# Binder design against a DUF1425 domain-containing protein

The target is a DUF1425 domain-containing protein from Pseudomonadota.

Target sequence: MPAFRLPLTVAALASALLLSACPSNGQKPIDEGPQPGVRVDDARAPNAGLRLDTVAILDKSLQNAKGGKLAVESTGARRSPTNTVEAYAVIRNRTDFPLQIEGRTQFFDAVGMPIEGPTMWQRVMLDPQGISSYKELSTRTDVGHYYIEIREGR

Starting binder, 63 residues: SSSDYDDADDDEYNMRVLIRLLKILRRLEKLLPKAGPDERAEIEREIETIEAKIERYLAALAA

Every structure and every verdict on binding below was computed; nothing was measured.

## 1. Positions 4, 17 and 60

The first design carried three mutations: aspartate 4 to valine, valine 17 to leucine and alanine 60 to tryptophan. It was expected to be a much weaker binder than the starting design, which stayed the reference. Position 4, on helix 1, had no steady contact with the target before or after. On helix 2, Val17 had only grazed the target's Thr139, whereas Leu17 packed against it. On helix 3, Trp60 settled on the target's Met120, which Ala60 had hardly reached. The contacts grew, so they do not explain the drop.

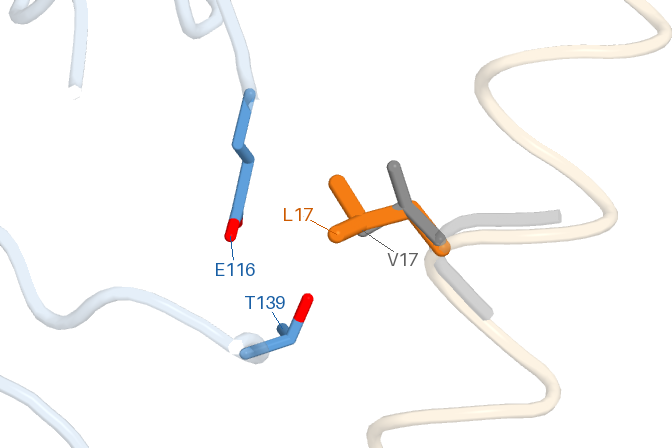
Valine 17 to leucine, near the target's Glu116 and Thr139, with the old side chain in gray, the new one in orange and the target's residues in blue. Each close-up shows one of several predicted models, with close polar atoms joined by dashes; a bond that most other predictions lack is treated as absent in the text.

## 2. Positions 2, 19 and 45

This design combined serine 2 to proline, isoleucine 19 to arginine and arginine 45 to tyrosine. Together they were predicted to be advantageous, and all three were carried into the new reference. Neither position 2 nor position 19 had a steady target contact in either version. The visible change was on helix 3: Arg45 had sat close to the target's Arg78, two positive charges together, while Tyr45 hydrogen-bonded to and packed on the target's Glu86. Relief from that repulsion may have helped, though the three mutations were not separated.

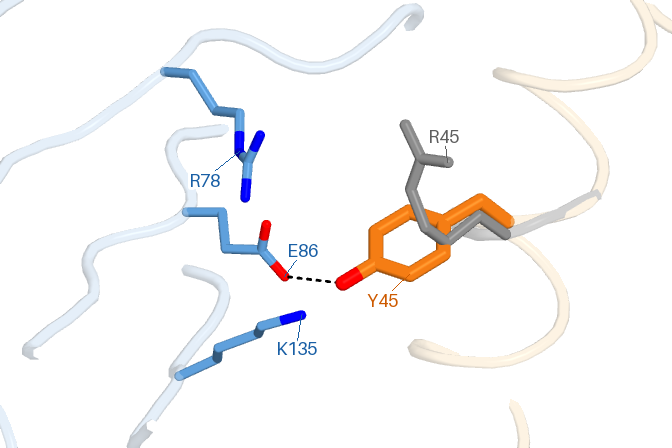
Arginine 45 to tyrosine, with the target's Arg78, Glu86 and Lys135.

## 3. Positions 24, 31 and 46

Isoleucine 24 to phenylalanine, leucine 31 to arginine and glutamate 46 to methionine were computed to be strongly unfavorable as a set, and the reference was kept. In the reference, Ile24 packed on the target's Thr82 and Thr139, and Leu31 lay at the edge of Pro81 and Thr82. Glu46, on helix 3, hydrogen-bonded to Ser80, Thr82 and Thr84. The new complex was not predicted reliably, so its contacts cannot be read. Methionine's side chain lacks glutamate's charge and could not replace those polar contacts, which may be part of the loss.

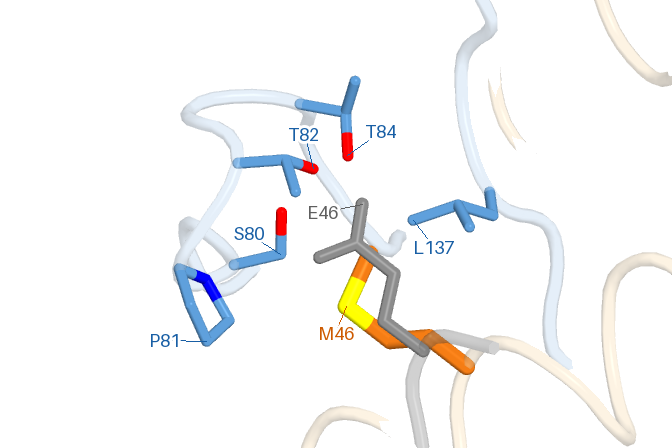
Glutamate 46 to methionine, with the target's Ser80, Pro81, Thr82, Thr84 and Leu137.

## 4. Positions 27, 45 and 46

Here arginine 27 became glutamine, tyrosine 45 went back to arginine, and glutamate 46 became aspartate. The design was expected to be a much weaker binder, and none of its mutations was kept. Gln27 only skimmed the target's Thr82, on which Arg27 had packed. Arg45 lost Tyr45's contacts with Glu86. Asp46 gained a salt bridge with the target's Arg78 but gave up the hydrogen bonds to Ser80, Thr82 and Thr84. Aspartate is shorter than glutamate, so it may keep the charge yet lose the reach. Elsewhere, Lys53 lost its contacts with Leu137, while Ile24, Leu31 and Glu42 each gained one.

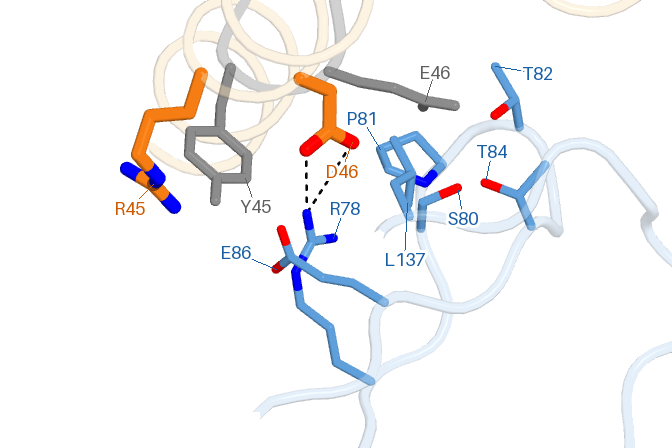
Glutamate 46 to aspartate and tyrosine 45 to arginine, with target residues including Arg78, Ser80, Thr82, Thr84 and Glu86.

## 5. Positions 3, 27 and 43

Serine 3 to asparagine, arginine 27 to glutamine and isoleucine 43 to tyrosine were predicted to be tolerated: the design came out about level with the reference, which was left unchanged. Position 3 had no steady contact either way. Gln27 still packed on the target's Thr82, and Tyr43 still packed on Pro81, as Ile43 had. Glu42 and Glu46 lost packing on Pro81, while Ala60 gained some on Met120. With both altered contact positions still touching the same residues, a small net effect seems reasonable.

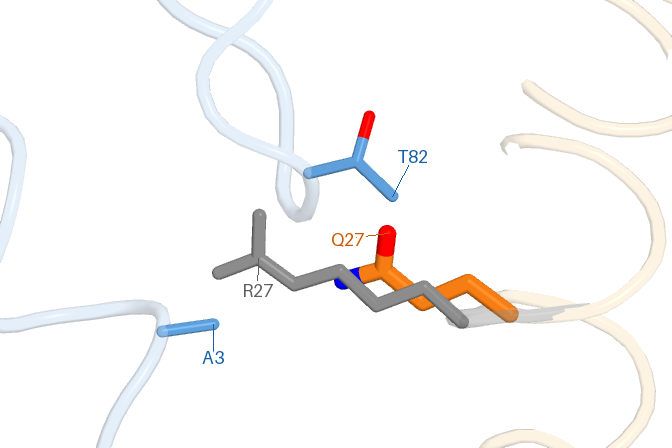
Arginine 27 to glutamine, near the target's Thr82.

## 6. Positions 50, 53 and 60

The trio of isoleucine 50 to valine, lysine 53 to proline and alanine 60 to serine was predicted to be severely damaging, so the reference stood. All three positions are on helix 3. Val50 kept its packing on the target's Leu137, and Ser60 packed on Met120. Lys53 had formed a salt bridge with the target's Glu136 and a hydrogen bond to the backbone of Leu137; Pro53 merely brushed Glu136. Losing the positive charge opposite Glu136 is a likely contributor, although the mutations came together.

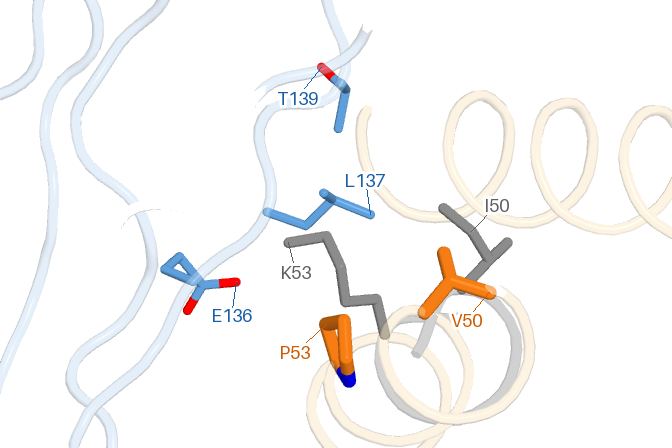
Lysine 53 to proline and isoleucine 50 to valine, with the target's Glu136, Leu137 and Thr139.

## 7. Positions 28, 50 and 53

With leucine 28 to tyrosine, isoleucine 50 to leucine and lysine 53 to arginine, the design was computed to be far less favorable than the reference, which remained in place. Leu28 had packed on the target's Thr82 and Ile50 on Leu137, while Lys53 had paired with Glu136. No dependable arrangement was predicted for the new complex. Arginine keeps lysine's positive charge, so charge alone does not account for the result, and the contacts cannot say which mutation mattered.

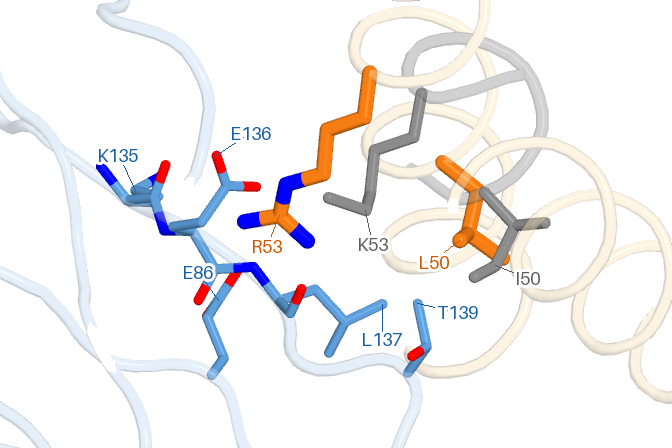
Lysine 53 to arginine and isoleucine 50 to leucine, with target residues including Glu86, Lys135, Glu136 and Leu137.

## 8. Positions 17, 42 and 50

Valine 17 to isoleucine, glutamate 42 to aspartate and isoleucine 50 to valine made a design expected to be a stronger binder. It became the new reference, with all three mutations carried forward. Ile17 packed on the target's Glu116, where Val17 had only grazed Thr139. Asp42 held its place on Pro81, and Val50 loosened its hold on Leu137. Tyr45 also gained a hydrogen bond to Lys135, while Arg20 came near the like-charged Arg140. The new contacts at 17 and 45 may have outweighed the weaker one at 50, but no single mutation can be credited.

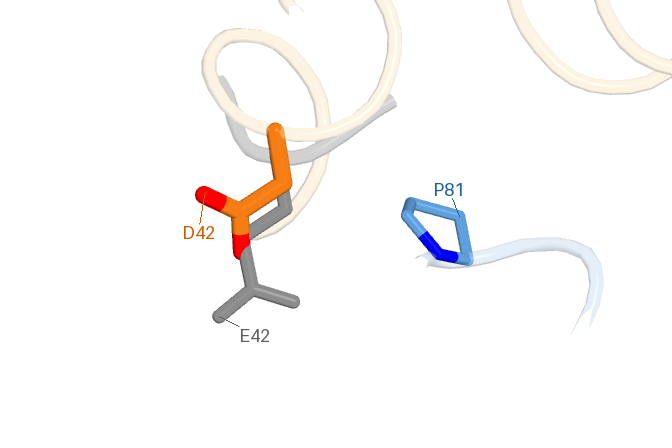
Glutamate 42 to aspartate, beside the target's Pro81.

## 9. Positions 21, 24 and 56

Leucine 21 to histidine, isoleucine 24 to threonine and arginine 56 to valine were together predicted to be highly damaging, and the reference did not change. On helix 2, Leu21 had packed on the target's Thr139, and Ile24 on Thr82 and Thr139. On helix 3, Arg56 had formed a salt bridge with Glu136. The new complex had no trustworthy placement. Valine is uncharged and cannot pair with Glu136, which may account for some of the loss.

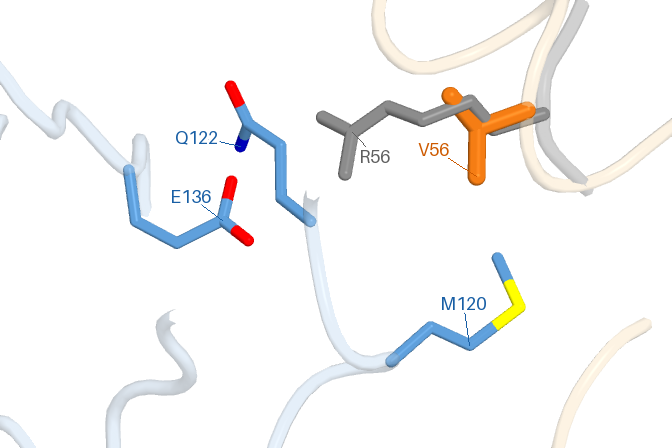
Arginine 56 to valine, with the variant laid onto the earlier design's pose, near the target's Met120, Gln122 and Glu136.

## 10. Positions 13, 20 and 27

The mutations were tyrosine 13 to glutamate, arginine 20 to alanine and arginine 27 to methionine, all on helix 2. They were computed to be neutral overall, and the reference was retained. Glu13 lost Tyr13's hydrogen bond to the backbone of the target's Gly117. Ala20 still packed on Thr139 but dropped Arg20's hydrogen bond there and its contact with Arg140. Met27 packed on Thr82 without Arg27's hydrogen bond to the backbone. These polar contacts may therefore be worth less than they appear.

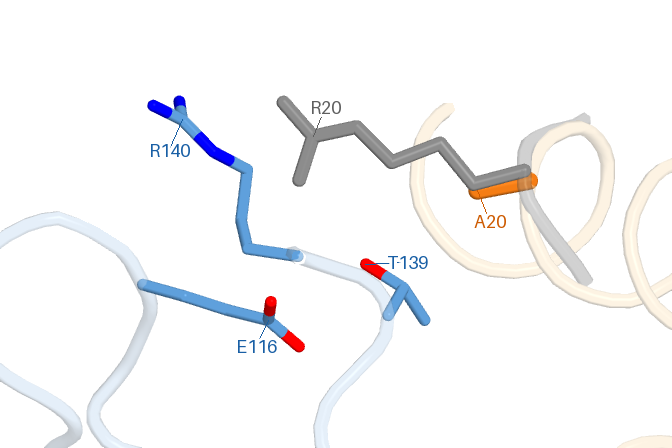
Arginine 20 to alanine, with the target's Glu116, Thr139 and Arg140.

## 11. Positions 6, 17 and 42

Changing aspartate 6 to threonine, isoleucine 17 to alanine and aspartate 42 to asparagine was expected to give a weaker binder, so the reference was kept. Position 6, on helix 1, touched nothing steadily in either form. Asn42 still packed on the target's Pro81. Ala17 lost the packing on Glu116 and came only marginally near Thr139. Alanine's small side chain offers less surface there, a plausible part of the decline.

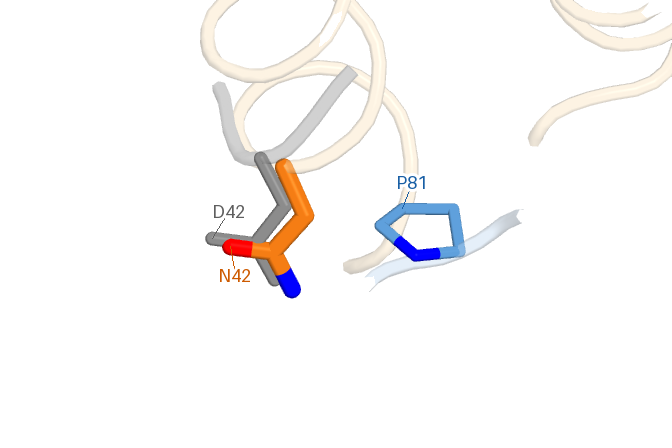
Aspartate 42 to asparagine, beside the target's Pro81.

## 12. Positions 6, 43 and 45

Aspartate 6 to leucine, isoleucine 43 to tyrosine and tyrosine 45 to arginine were predicted to be damaging, and none was adopted. Leu6 came only faintly within range of the target's Gly117 and Pro118, and Tyr43 packed on Pro81 just as Ile43 had. Arg45 gave up the hydrogen bonds to Glu86 and Lys135 and again faced Arg78. Repulsion between those two arginines probably contributed.

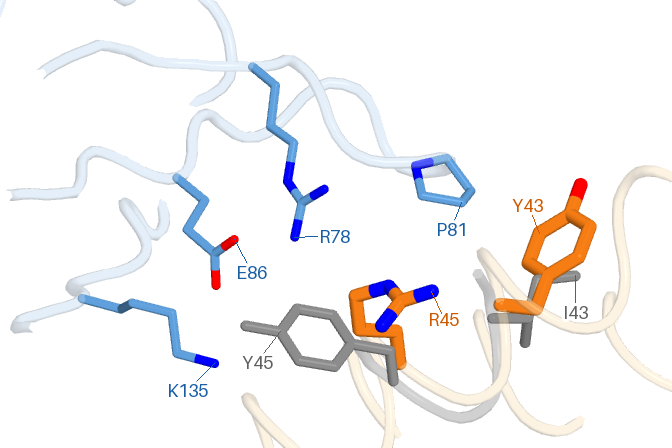
Tyrosine 45 to arginine and isoleucine 43 to tyrosine, with the target's Arg78, Pro81, Glu86 and Lys135.

## 13. Positions 6, 20 and 46

Combining aspartate 6 to glycine, arginine 20 to tyrosine and glutamate 46 to lysine was computed to be strongly unfavorable; the reference held. Arg20 had hydrogen-bonded to the target's Thr139, and Glu46 to Ser80, Thr82 and Thr84. The predicted complex was too uncertain to show what replaced them. Lysine reverses the charge at position 46, which may have disrupted that polar cluster.

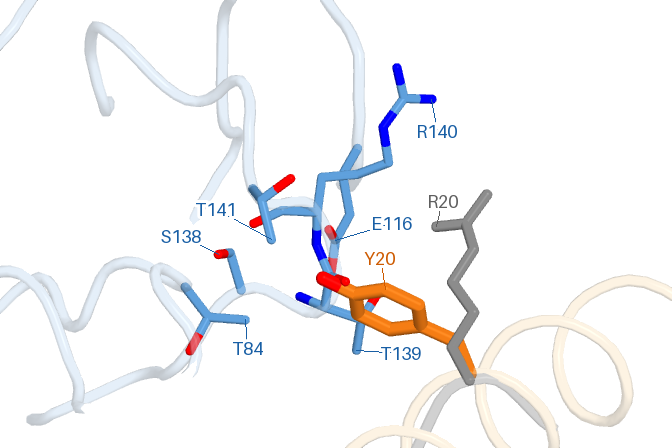
Arginine 20 to tyrosine, with the variant laid onto the earlier design's pose, near target residues including Glu116, Thr139 and Arg140.

## 14. Positions 42, 46 and 56

A design with aspartate 42 to glycine, glutamate 46 to arginine and arginine 56 to methionine was expected to be a much weaker binder, leaving the reference as it was. Gly42 lost the contact with the target's Pro81. Arg46 gained a salt bridge with Glu86 but sat near the like-charged Arg78 and lost the hydrogen bonds to Ser80, Thr82 and Thr84. Met56 packed on Met120 in place of Arg56's salt bridge with Glu136. Ile43, Tyr45 and Thr49 lost packing too. The reversed charge at 46 may have been one cause among several.

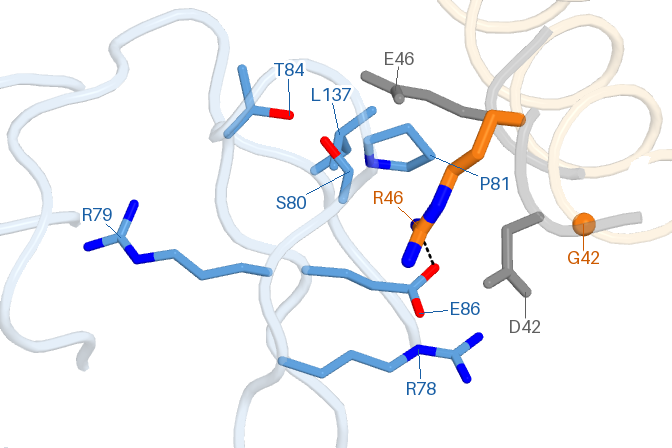
Glutamate 46 to arginine and aspartate 42 to glycine, with target residues including Arg78, Ser80, Pro81, Thr84 and Glu86.

## 15. Positions 5, 42 and 46

Tyrosine 5 to valine, aspartate 42 to asparagine and glutamate 46 to aspartate were predicted to be damaging in combination, and the reference was unchanged. Position 5 had no steady target contact before or after. Asn42 lost its place on the target's Pro81. Asp46 formed a salt bridge with Arg78 but missed Ser80, Thr82 and Thr84, consistent with aspartate being too short for this spot.

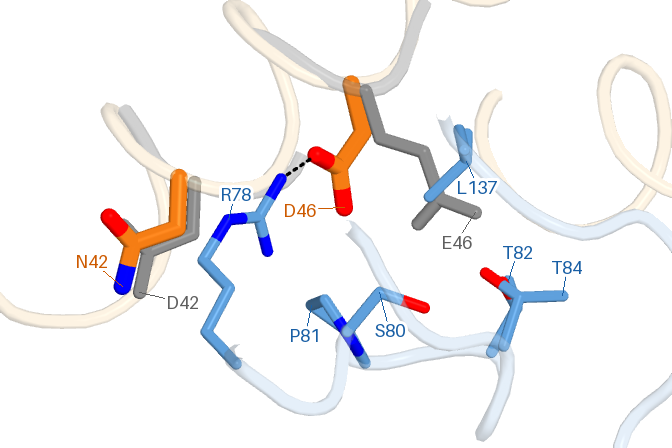
Glutamate 46 to aspartate and aspartate 42 to asparagine, with target residues including Arg78, Ser80, Pro81, Thr82 and Thr84.

## 16. Positions 31, 46 and 49

Leucine 31 to tyrosine, glutamate 46 to asparagine and threonine 49 to tyrosine gave a design computed to be much less favorable, and the reference stayed. Tyr49 gained packing on the target's Lys135, Glu136 and Leu137 and hydrogen bonds to their backbone. Yet the whole binder shifted, Asn46 kept only packing on Pro81, and Lys53 lost Leu137. Tyr31 remained peripheral. Tyrosine is far larger than threonine, so making room for it may have cost contacts elsewhere.

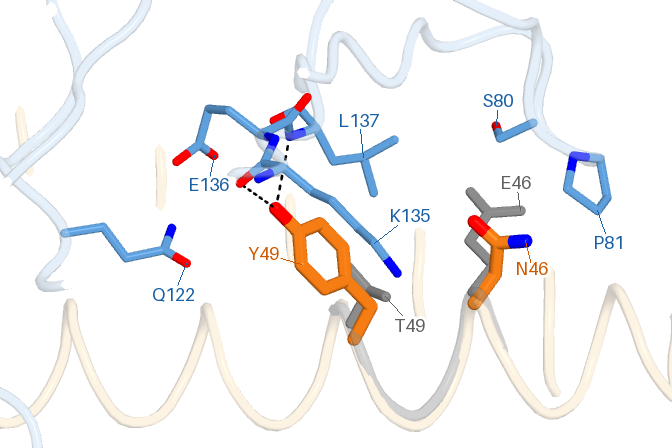
Glutamate 46 to asparagine and threonine 49 to tyrosine, with the old binder laid onto the new pose, near target residues including Pro81, Lys135, Glu136 and Leu137.

## 17. Positions 20, 53 and 56

Arginine 20 to isoleucine, lysine 53 to arginine and arginine 56 to isoleucine were predicted to be very damaging as a group, so the reference was not replaced. Ile20 packed on the target's Thr139 but lost Arg20's hydrogen bond. Arg53 kept the salt bridge with Glu136 but not the hydrogen bond to the backbone of Leu137. Ile56 packed on Met120, and Ile17 lost Glu116. An uncharged residue at 56 cannot pair with Glu136, a likely part of the cost.

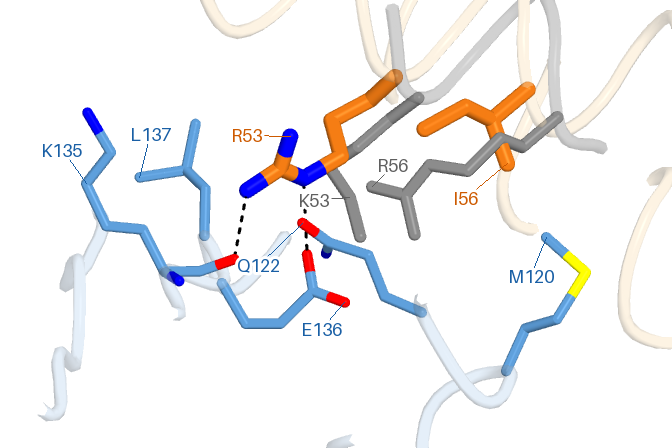
Lysine 53 to arginine and arginine 56 to isoleucine, with target residues including Met120, Glu136 and Leu137.

## 18. Positions 17, 24 and 45

Isoleucine 17 to threonine, isoleucine 24 to serine and tyrosine 45 to valine were expected to make a much weaker binder, and the reference was kept. Ile17 had packed on the target's Glu116, Ile24 on Thr82 and Thr139, and Tyr45 had bonded to Glu86 and Lys135. The new arrangement was not predicted with confidence. Valine's side chain cannot hydrogen-bond, so Tyr45's polar contacts could not have been preserved.

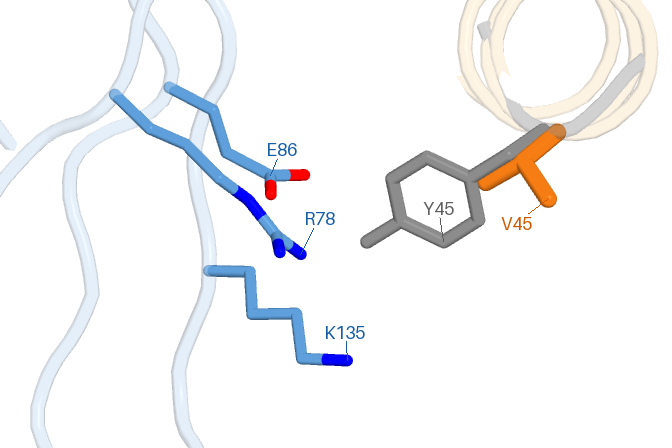
Tyrosine 45 to valine, with the variant laid onto the earlier design's pose, near the target's Arg78, Glu86 and Lys135.

## The best design

The best design overall was the one from section 8. It differs from the start by serine 2 to proline, valine 17 to isoleucine, isoleucine 19 to arginine, glutamate 42 to aspartate, arginine 45 to tyrosine and isoleucine 50 to valine.

Best binder: SPSDYDDADDDEYNMRILRRLLKILRRLEKLLPKAGPDERADIEYEIETVEAKIERYLAALAA

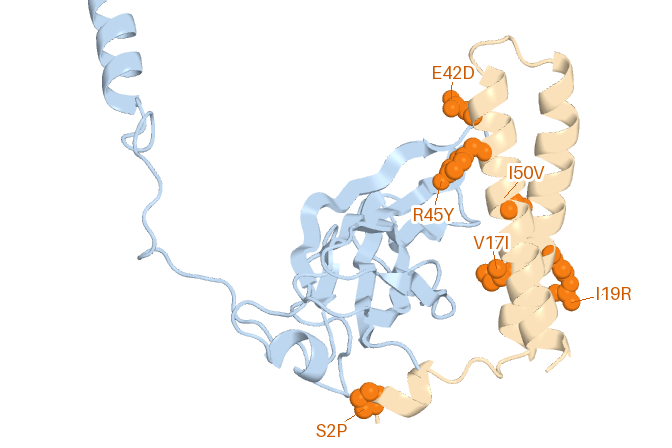
The whole final complex, with the target in pale blue, the binder in pale orange and the side chains that differ from the start as orange spheres.

## What this target wants from a binder

The predictions favor a binder that lays helices 2 and 3 across the target, with charged and polar groups matched closely to their partners. Because mutations always came in threes, each lesson is a tendency rather than a proof.

Position 46 gives the most consistent signal. Glutamate reaches the target's Ser80, Thr82 and Thr84, and every design that replaced it, even with aspartate, was predicted to be weaker. At position 45, tyrosine suits Glu86 and Lys135; arginine, which faces Arg78, and valine appeared only in weaker designs. Positions 53 and 56 favor positive charge opposite Glu136, with lysine preferred at 53, since designs with arginine there also fared badly.

On helix 2, position 24 favors isoleucine against Thr82 and Thr139; phenylalanine, threonine and serine all came in much weaker designs. Leucine is the safer choice at 21 and 28, though each was changed only once. Isoleucine looks best at 17, where leucine, alanine and threonine accompanied losses. At 42, aspartate beside Pro81 is favored over asparagine or glycine.

Some positions look more forgiving. Glutamine or methionine at 27, tyrosine at 43, glutamate at 13 and alanine at 20 all appeared in designs predicted to be tolerated, although isoleucine and tyrosine at 20 came in much weaker ones. What to avoid is positive charge near Arg78, shortened or uncharged replacements for Glu46, and the assumption that more contact means better binding: larger side chains at 49 and 60 added contacts in designs that were still expected to bind much more weakly.